The target is a DUF5334 family protein from Campylobacter concisus; the sequence used may be one domain of it.

Target sequence: MGKFVLFLMVAISCFAWGGYDLKTGECVEIGKGNLVRCGRDIEIYDCKDGKYKIVNVKSISKVGDSVEIEVYDYEKNKIRILEMESR

Starting binder sequence, the first parent: GEKKFAVIQQGDKVLLAEYPAPAGELFSDDSPIDVNIYDESGELIRSVTIKASELDEFLEELANQ

Predicted structure:
Amino acid sequence: MGKFVLFLMVAISCFAWGGYDLKTGECVEIGKGNLVRCGRDIEIYDCKDGKYKIVNVKSISKVGDSVEIEVYDYEKNKIRILEMESR
Amino acid sequence: GEKKFAVIQQGDKVLLAEYPAPAGELFSDDSPIDVNIYDESGELIRSVTIKASELDEFLEELANQ
Repeated sequence: MGKFVLFLMVAISCFAWGGYDLKTGECVEIGKGNLVRCGRDIEIYDCKDGKYKIVNVKSISKVGDSVEIEVYDYEKNKIRILEMESR
Repeated sequence: GEKKFAVIQQGDKVLLAEYPAPAGELFSDDSPIDVNIYDESGELIRSVTIKASELDEFLEELANQ
């Protein structure tokens, strides 16, 4: 099984935009290859669950130096607000 | 209307696009809109005026760079 392949893939996609769920503090990341805008499905990484999942972008706001993204999480069947960090 | 945003992951960089919400739901296809592009530090690095109907293609082309 390709654990070394995963390690190489992580190196190729080590660029990730990090943030957290504003309500729960759960770590999330938005990886390379996403155009994040209202109405689009995007892939996020839920750090606690250790997996990618698909969510739908409902709105995007700039709050100070941070970006807040409101998403509908199809798996959790609820709205989440992600606070994404400026880098 | 409020301002709208899109995030563009361009190679190793994250860009934030800011543009106005059109009056009504997308009825002004030919309306000129100003699109502001900010870098990861929050600095404005580009500002461009395009037709509202060109926005999707513009953002997709930026994401493809």

The structures and binding effects described here are plausible, but all are computed predictions and none has been measured.

Problem: Consider p.Lys4Phe + p.Val14Glu. Does it raise, lower, or preserve binding to the target?

Solution: It is predicted to lower it, so the parent sequence stays. Binder residue 4 lies in the first strand and residue 14 in the second. Neither the parent nor the variant settles into a trustworthy modelled pose, so there are no contacts to explain the result. One possibility is that Glu14 puts a charge where a greasy side chain served better.

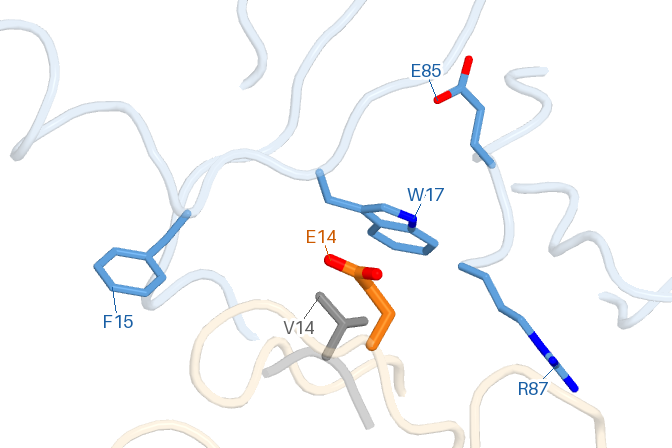
Close-up of p.Val14Glu, old side chain gray and new one orange, with target residues Phe15, Trp17, Glu85 and Arg87 in blue. In every panel, a dashed line is a polar contact in that particular model; the text follows the consensus of the predictions, so the two can differ.

Problem: Tell me whether p.Val7Asp + p.Glu40Asn + p.Ser41Ala + p.Asp56Thr affects how the binder binds the target.

Solution: It seems to: binding is predicted to weaken, and the parent sequence is kept. Residue 7 is in the first strand, 40 and 41 are in a loop, and 56 is in the helix. Again no reliable pose exists before or after, so the contacts are silent. Asp7, a charge replacing a greasy strand residue, is a reasonable suspect, but the four mutations are not separated.

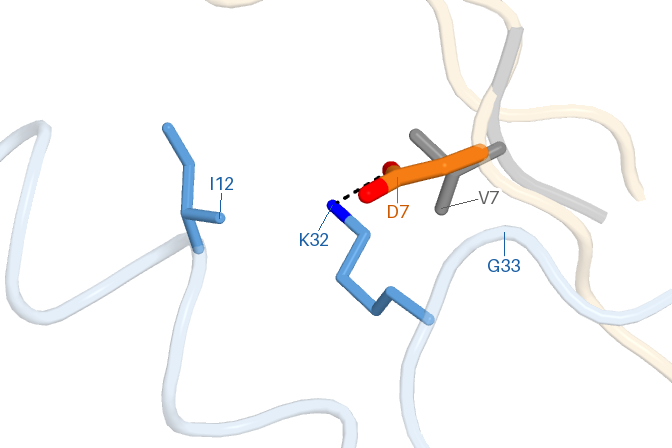
Close-up of p.Val7Asp, the old binder laid onto the new pose, with target residues Ile12, Lys32 and Gly33.

Problem: For binding to the target, is the p.Phe5Tyr + p.Val14Ile variant an upgrade or a downgrade?

Solution: An upgrade, by prediction, and it becomes the new parent sequence. The model now commits to a pose. In it, Tyr5 on the first strand rests against the target's Ile60 and Lys62, while Ile14 on the second strand lies against the target's Trp17. Both keep a broad nonpolar surface, which probably suits these neighbors. With no earlier pose to compare, the gain belongs to the pair.

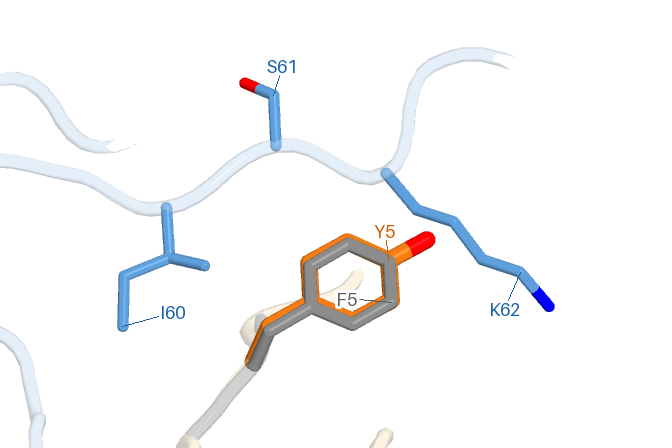
Close-up of p.Phe5Tyr with target residues Ile60, Ser61 and Lys62.

Problem: Is p.Gln9Pro + p.Gly11Glu + p.Asp56Glu + p.Ala63Val likely to be harmful to binding?

Solution: No, likely beneficial: the predicted gain is large, and all four mutations carry forward. Residue 9 moves from the target's Lys32 to Gly31. Glu11, in a loop, forms a salt bridge with Lys32, where Gly11 made only slight contact. In the helix, Val63 gains packing against Gly33 and Leu35, and nearby Ile8 also reaches Leu35. There are costs: residue 56 gives up its salt bridge with Arg37 for a loose approach to Arg37 and Arg40, Tyr5 leaves Ile60, and Val7 leaves Val36. The new charge pair and added greasy contact plausibly outweigh these losses, though no single mutation can claim the credit.

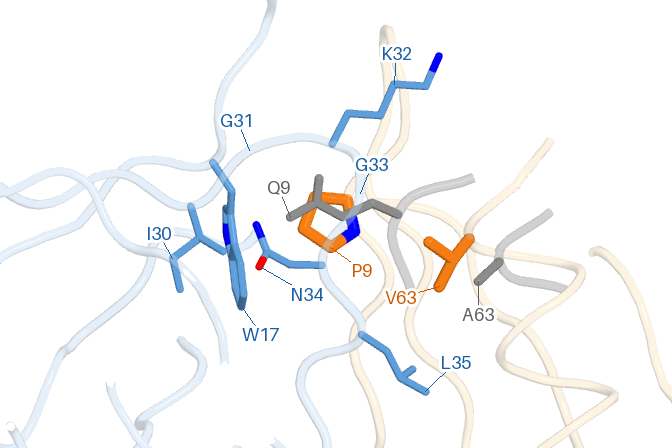
Close-up of p.Gln9Pro and p.Ala63Val with target residues Trp17, Ile30, Gly31, Lys32, Gly33, Asn34 and Leu35.

Problem: I'm curious, and would appreciate your insight, about whether p.Gln10Glu + p.Asp12Arg + p.Leu55Ser + p.Glu60Tyr leaves the target bound more firmly than the parent sequence does.

Solution: No, far less firmly, according to the prediction, so the set is dropped. In the parent, loop residues Gln10 and Asp12 sit lightly near Phe15, with Gln10 also near Lys32. On the helix, Leu55 covers Arg37, and Glu60 touches Leu35 and pairs with Arg40. The variant yields no dependable pose, so none of this can be traced further. Arg12 adds positive charge facing a positively charged patch, which may hurt, but the cause is not isolated.

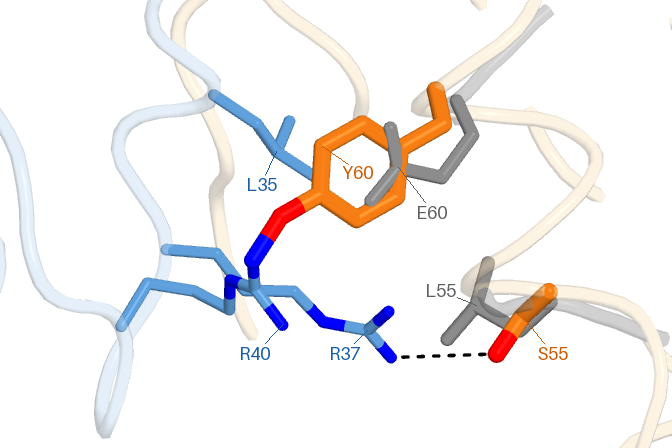
Close-up of p.Glu60Tyr and p.Leu55Ser with target residues Leu35, Arg37 and Arg40.

Problem: Consider p.Tyr5Trp + p.Val7Ser + p.Glu11Tyr + p.Gln65Val. Does it raise, lower, or preserve binding to the target?

Solution: It is predicted to lower it sharply, and the parent sequence stands. There, Tyr5 lies on Lys62, Val7 covers Trp17 and shares a backbone-to-backbone hydrogen bond with Val36, Glu11 pairs with Lys32, and Gln65 grazes Lys32. With the variant, the model no longer finds a convincing pose. Ser7 is more polar than valine and probably a poorer partner for Trp17, though three other mutations share the blame.

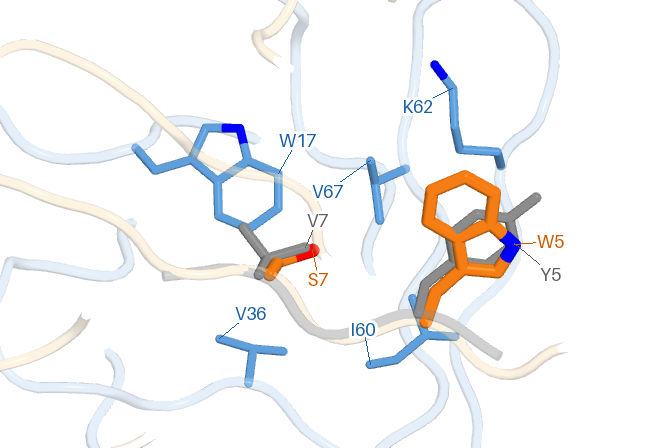
Close-up of p.Val7Ser and p.Tyr5Trp with target residues Trp17, Val36, Ile60, Lys62 and Val67.

Problem: Tell me whether p.Tyr5Leu + p.Ile14Val + p.Pro32Leu + p.Tyr38Lys affects how the binder binds the target.

Solution: It doesn't appear to: predicted binding is about the same, and the parent sequence is retained. Leu5 rests on Ile60 instead of Lys62. Val14 keeps Trp17 but loses Phe15. Residues 32 and 38, both in the third strand, have no steady target contact either way. Elsewhere, Val7 regains Val36, Glu40's side chain hydrogen-bonds to the backbone of Arg87, and Gln65's backbone hydrogen-bonds to Lys32, while Glu11 loses its salt bridge with Lys32. These gains and losses may simply balance.

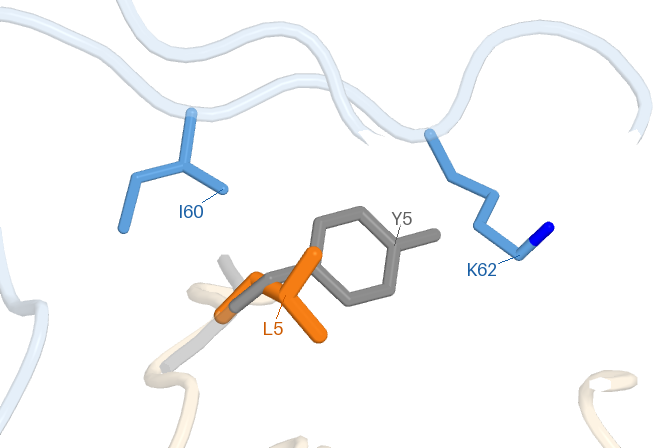
Close-up of p.Tyr5Leu with target residues Ile60 and Lys62.

Problem: For binding to the target, is the p.Val7Ala + p.Phe27Tyr variant an upgrade or a downgrade?

Solution: An upgrade, the model predicts, and both mutations join the parent sequence. Ala7 still covers Trp17 and keeps the backbone-to-backbone hydrogen bond with Val36, and it now packs against Val36 too. Tyr5 recovers Ile60, while Glu11 loses its pairing with Lys32. Residue 27 sits in a loop without steady target contact before or after. The smaller alanine may fit more comfortably between strand and target, though the test does not separate it from Tyr27.

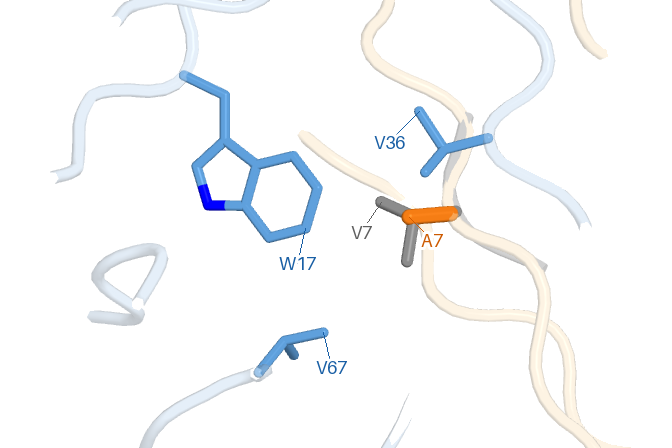
Close-up of p.Val7Ala with target residues Trp17, Val36 and Val67.

Problem: Is p.Gln10Thr + p.Leu16Met + p.Tyr19Arg + p.Glu60Arg likely to be harmful to binding?

Solution: Yes, likely harmful, so the parent sequence is unchanged. On the second strand, Tyr19 gives up a hydrogen bond to Arg37, and Arg19 places like charge beside it. On the helix, Glu60's salt bridge with Arg40 becomes another pairing of like charges. Met16 shifts from Lys62 to Val67, and Thr10 stays only lightly near Lys32. Glu56 gains a salt bridge with Arg37, evidently not enough to compensate. Repulsion between positive charges is the likely reason for the predicted loss.

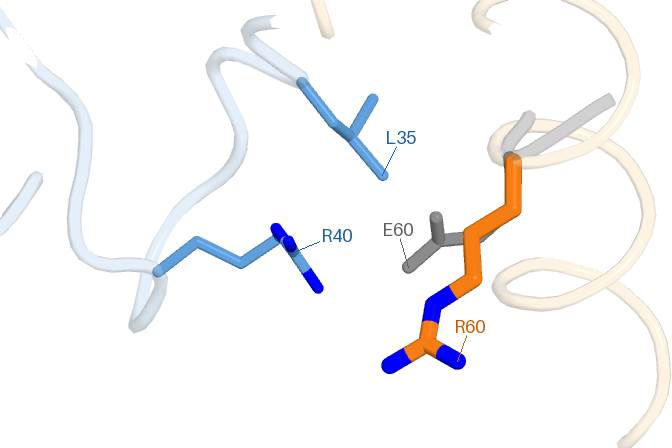
Close-up of p.Glu60Arg with target residues Leu35 and Arg40.

Problem: I'm curious, and would appreciate your insight, about whether p.Glu40Asp + p.Leu55Lys leaves the target bound more firmly than the parent sequence does.

Solution: No, just about as firmly, by prediction, and the parent sequence is kept. Asp40, one carbon shorter than glutamate, no longer reaches Arg87. Lys55 loses the light touch Leu55 had on Arg37. Tyr19's hydrogen bond to Arg37 and Leu59's packing there also go. In return, Glu11 pairs with Lys32 and Glu56 with Arg37. Those two salt bridges may offset the losses.

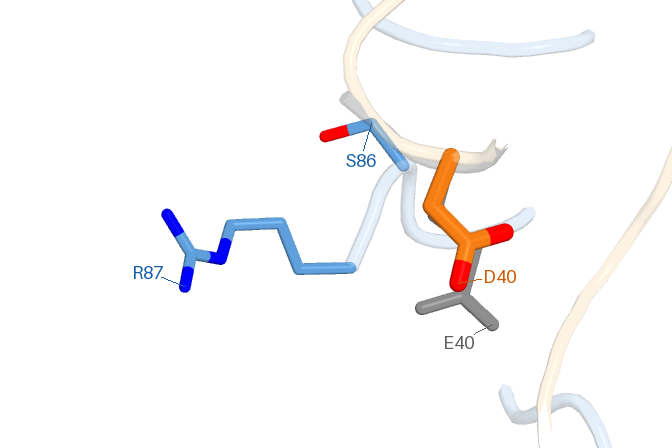
Close-up of p.Glu40Asp with target residues Ser86 and Arg87.

Problem: Consider p.Ala7Gly + p.Ile8Thr + p.Tyr19Phe + p.Leu55Tyr. Does it raise, lower, or preserve binding to the target?

Solution: It is predicted to lower it greatly, and the parent sequence remains. Gly7 keeps the backbone hydrogen bond with Val36 but loses the packing on Trp17 and Val36. Thr8 swaps firm contact with Leu35 for a faint one with Asn34. Phe19 lacks tyrosine's hydroxyl and loses the hydrogen bond to Arg37, while Tyr55 remains loosely near Arg37. The whole pose also shifts. Lost greasy surface along the first strand is a likely contributor, but not an isolated one.

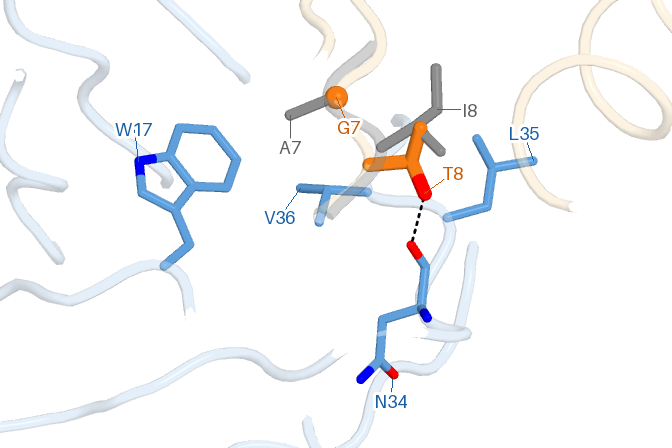
Close-up of p.Ala7Gly and p.Ile8Thr with target residues Trp17, Asn34, Leu35 and Val36.

Problem: Tell me whether p.Gln10Asp + p.Ile14Asp affects how the binder binds the target.

Solution: It seems to: binding is predicted to weaken severely, so neither mutation is adopted. In the parent, Gln10 hovers near Lys32 and Ile14 covers Trp17. The variant has no pose solid enough to read contacts from. Asp14 would set a charge against a large aromatic ring where a greasy side chain had been, a probable reason for the drop, though Asp10 changes alongside it.

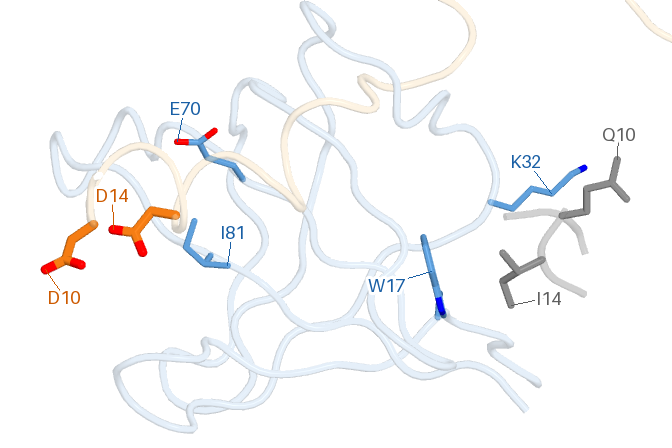
Close-up of p.Ile14Asp and p.Gln10Asp, the variant laid onto the earlier design's pose, with target residues Trp17, Lys32, Glu70 and Ile81.

Problem: For binding to the target, is the p.Gly1Ser + p.Lys13Arg + p.Ile14Val + p.Glu60Leu variant an upgrade or a downgrade?

Solution: An upgrade, by prediction, and it becomes the parent sequence. Residues 1 and 13, both in loops, have no steady target contact before or after. Val14 keeps its place on Trp17. Leu60 trades the salt bridge with Arg40 for packing on Leu35, a greasy match that may make up for the lost charge pair. Meanwhile Pro9 reaches Val36, and Glu56 forms a salt bridge with Arg37. Which mutation drives the gain is not resolved.

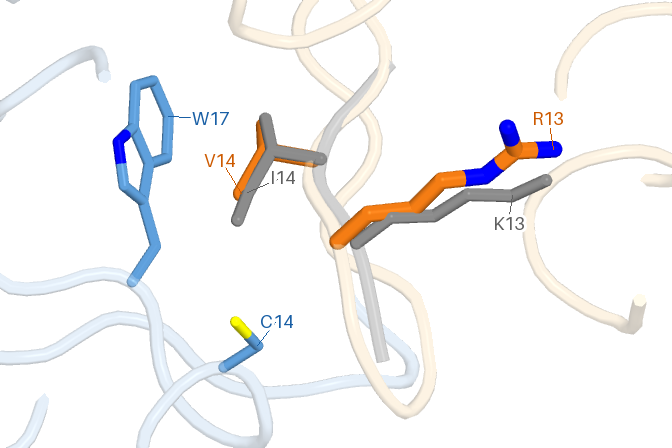
Close-up of p.Ile14Val and p.Lys13Arg with target residues Cys14 and Trp17.

Problem: Is p.Ala7Val + p.Pro9Gln + p.Glu56Asp + p.Val63Ala likely to be harmful to binding?

Solution: Yes, likely very harmful, and the parent sequence holds. Not every contact suffers. Val7 keeps all that Ala7 had, and Gln9 trades Val36 for Gly33 and Asn34, adding a backbone-to-backbone hydrogen bond with Asn34. But Asp56 keeps only Arg37 of its two arginine partners, losing Arg40, and Ala63 merely brushes Asn34 and Leu35 where Val63 packed on Gly33 and Leu35. The reduced greasy surface at 63 probably contributes; the contacts do not fully explain so large a predicted drop.

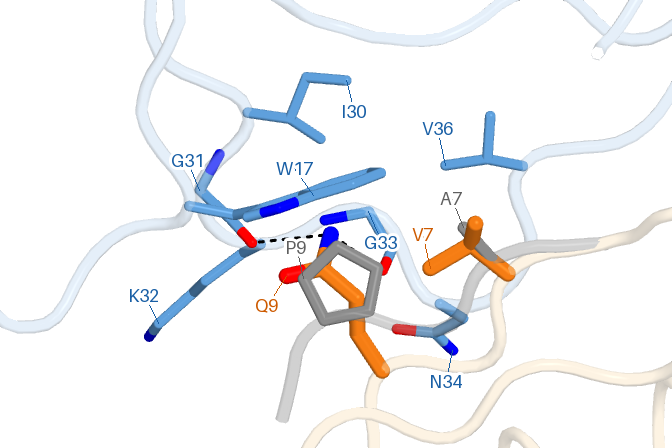
Close-up of p.Pro9Gln and p.Ala7Val with target residues Trp17, Ile30, Gly31, Lys32, Gly33, Asn34 and Val36.

Problem: I'm curious, and would appreciate your insight, about whether p.Gly24Asp + p.Leu60Glu leaves the target bound more firmly than the parent sequence does.

Solution: No, about as firmly, the prediction says, so the parent sequence is not replaced. Residue 24 is in a loop away from steady target contact. Glu60 leaves Leu35 and pairs with Arg40, while Glu56 loses its salt bridge with Arg37. One charge pair appears as another goes, which may be why little changes overall.

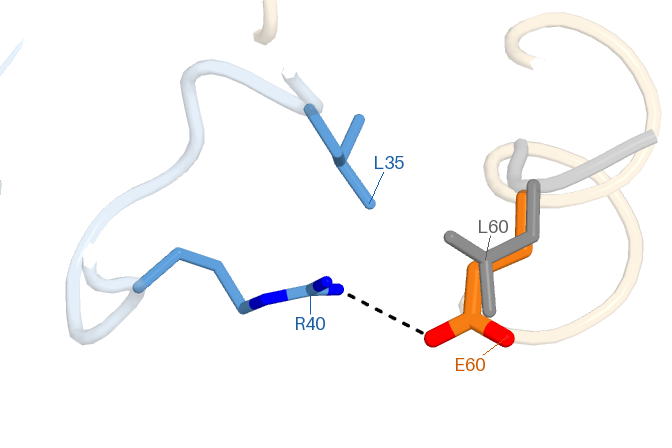
Close-up of p.Leu60Glu, made alongside p.Gly24Asp, with target residues Leu35 and Arg40.

Problem: Consider p.Leu16His + p.Leu60Ile. Does it raise, lower, or preserve binding to the target?

Solution: It is predicted to lower it by a wide margin, and the parent sequence stays. There, Leu16 on the second strand packs on Lys62, and Leu60 on the helix packs on Leu35. The variant's pose is too uncertain to compare. Ile60 is still greasy, whereas His16 is distinctly more polar than leucine, so His16 is the likelier problem, but the pair was not split.

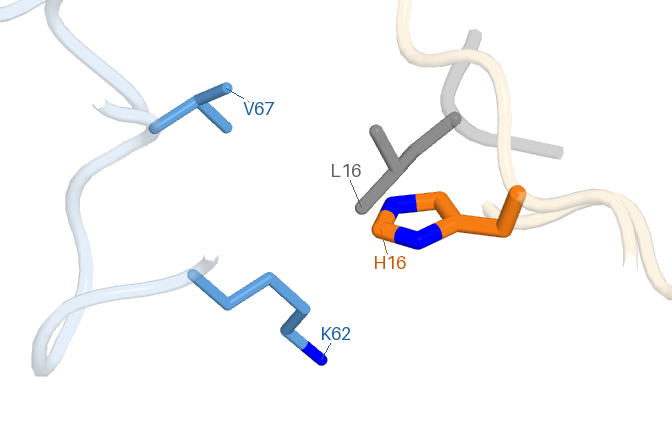
Close-up of p.Leu16His, the variant laid onto the earlier design's pose, with target residues Lys62 and Val67.

Problem: Tell me whether p.Glu2Pro + p.Leu60Glu affects how the binder binds the target.

Solution: It doesn't appear to: predicted binding is about level, and the parent sequence is left as it is. Residue 2, in a loop near the start of the chain, has no steady target contact in either form. Glu60 stays against Leu35 and adds a salt bridge with Arg40, but Pro9 loses Val36. The new charge pair may be offset by that loss.

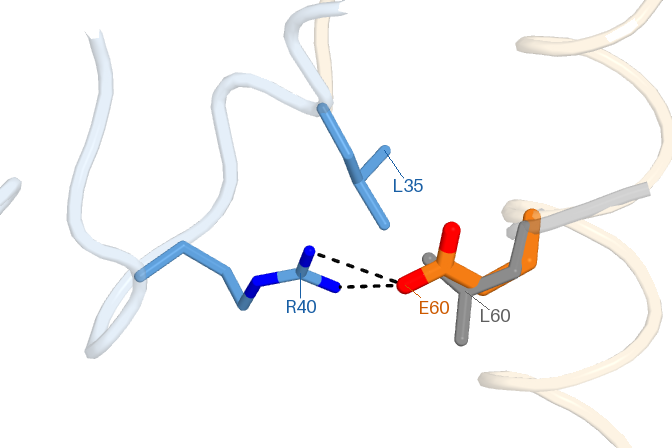
Close-up of p.Leu60Glu, made alongside p.Glu2Pro, with target residues Leu35 and Arg40.

The best design overall is the parent sequence that came from p.Gly1Ser + p.Lys13Arg + p.Ile14Val + p.Glu60Leu. It is predicted to bind far better than the starting binder, through a confidently modelled interface.

Final binder sequence: SEKKYAAIPQEDRVLLAEYPAPAGELYSDDSPIDVNIYDESGELIRSVTIKASELEEFLLELVNQ

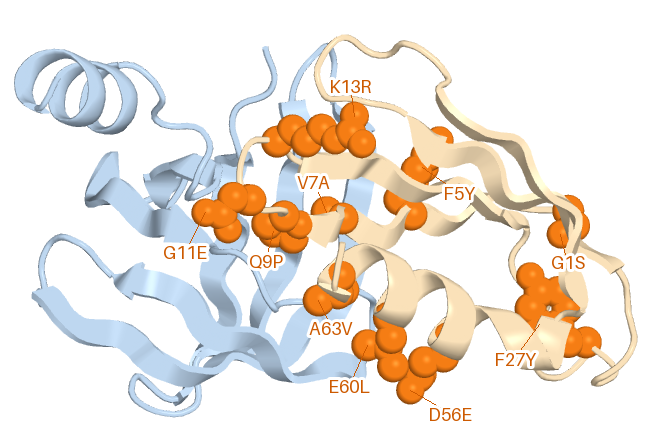
The whole final complex, target pale blue and binder pale orange, with side chains that differ from the start shown as orange spheres.

What, then, does this target want from a binder? The predictions favor a greasy face on the first two strands. Position 14 wants valine or isoleucine against Trp17; both sets that put an acid there fare worse. Position 7 favors small, greasy alanine against Trp17 and Val36, while glycine, serine and aspartate all appear in losing sets. Tyr5 suits Ile60 and Lys62, with leucine seemingly tolerated. Leu16 covers Lys62, and sets with methionine or histidine there lose ground. Pro9 lies on Gly31 and Val36.

On the helix, Val63 and Leu59 meet Leu35, and Glu56 pairs with Arg37 and Arg40. Position 60 accepts leucine or glutamate about equally, since it can use either Leu35 or Arg40. Tyr19 offers Arg37 a hydrogen bond. Glu11 can pair with Lys32, but that bridge comes and goes without deciding the outcome.

The predictions advise against positive charge facing Arg37 and Arg40, and against charged or polar side chains facing Trp17. An acid near Lys32 is no sure gain either: both sets that place one at position 10 do far worse. Most mutations were tested in groups, so these are leanings, not proofs.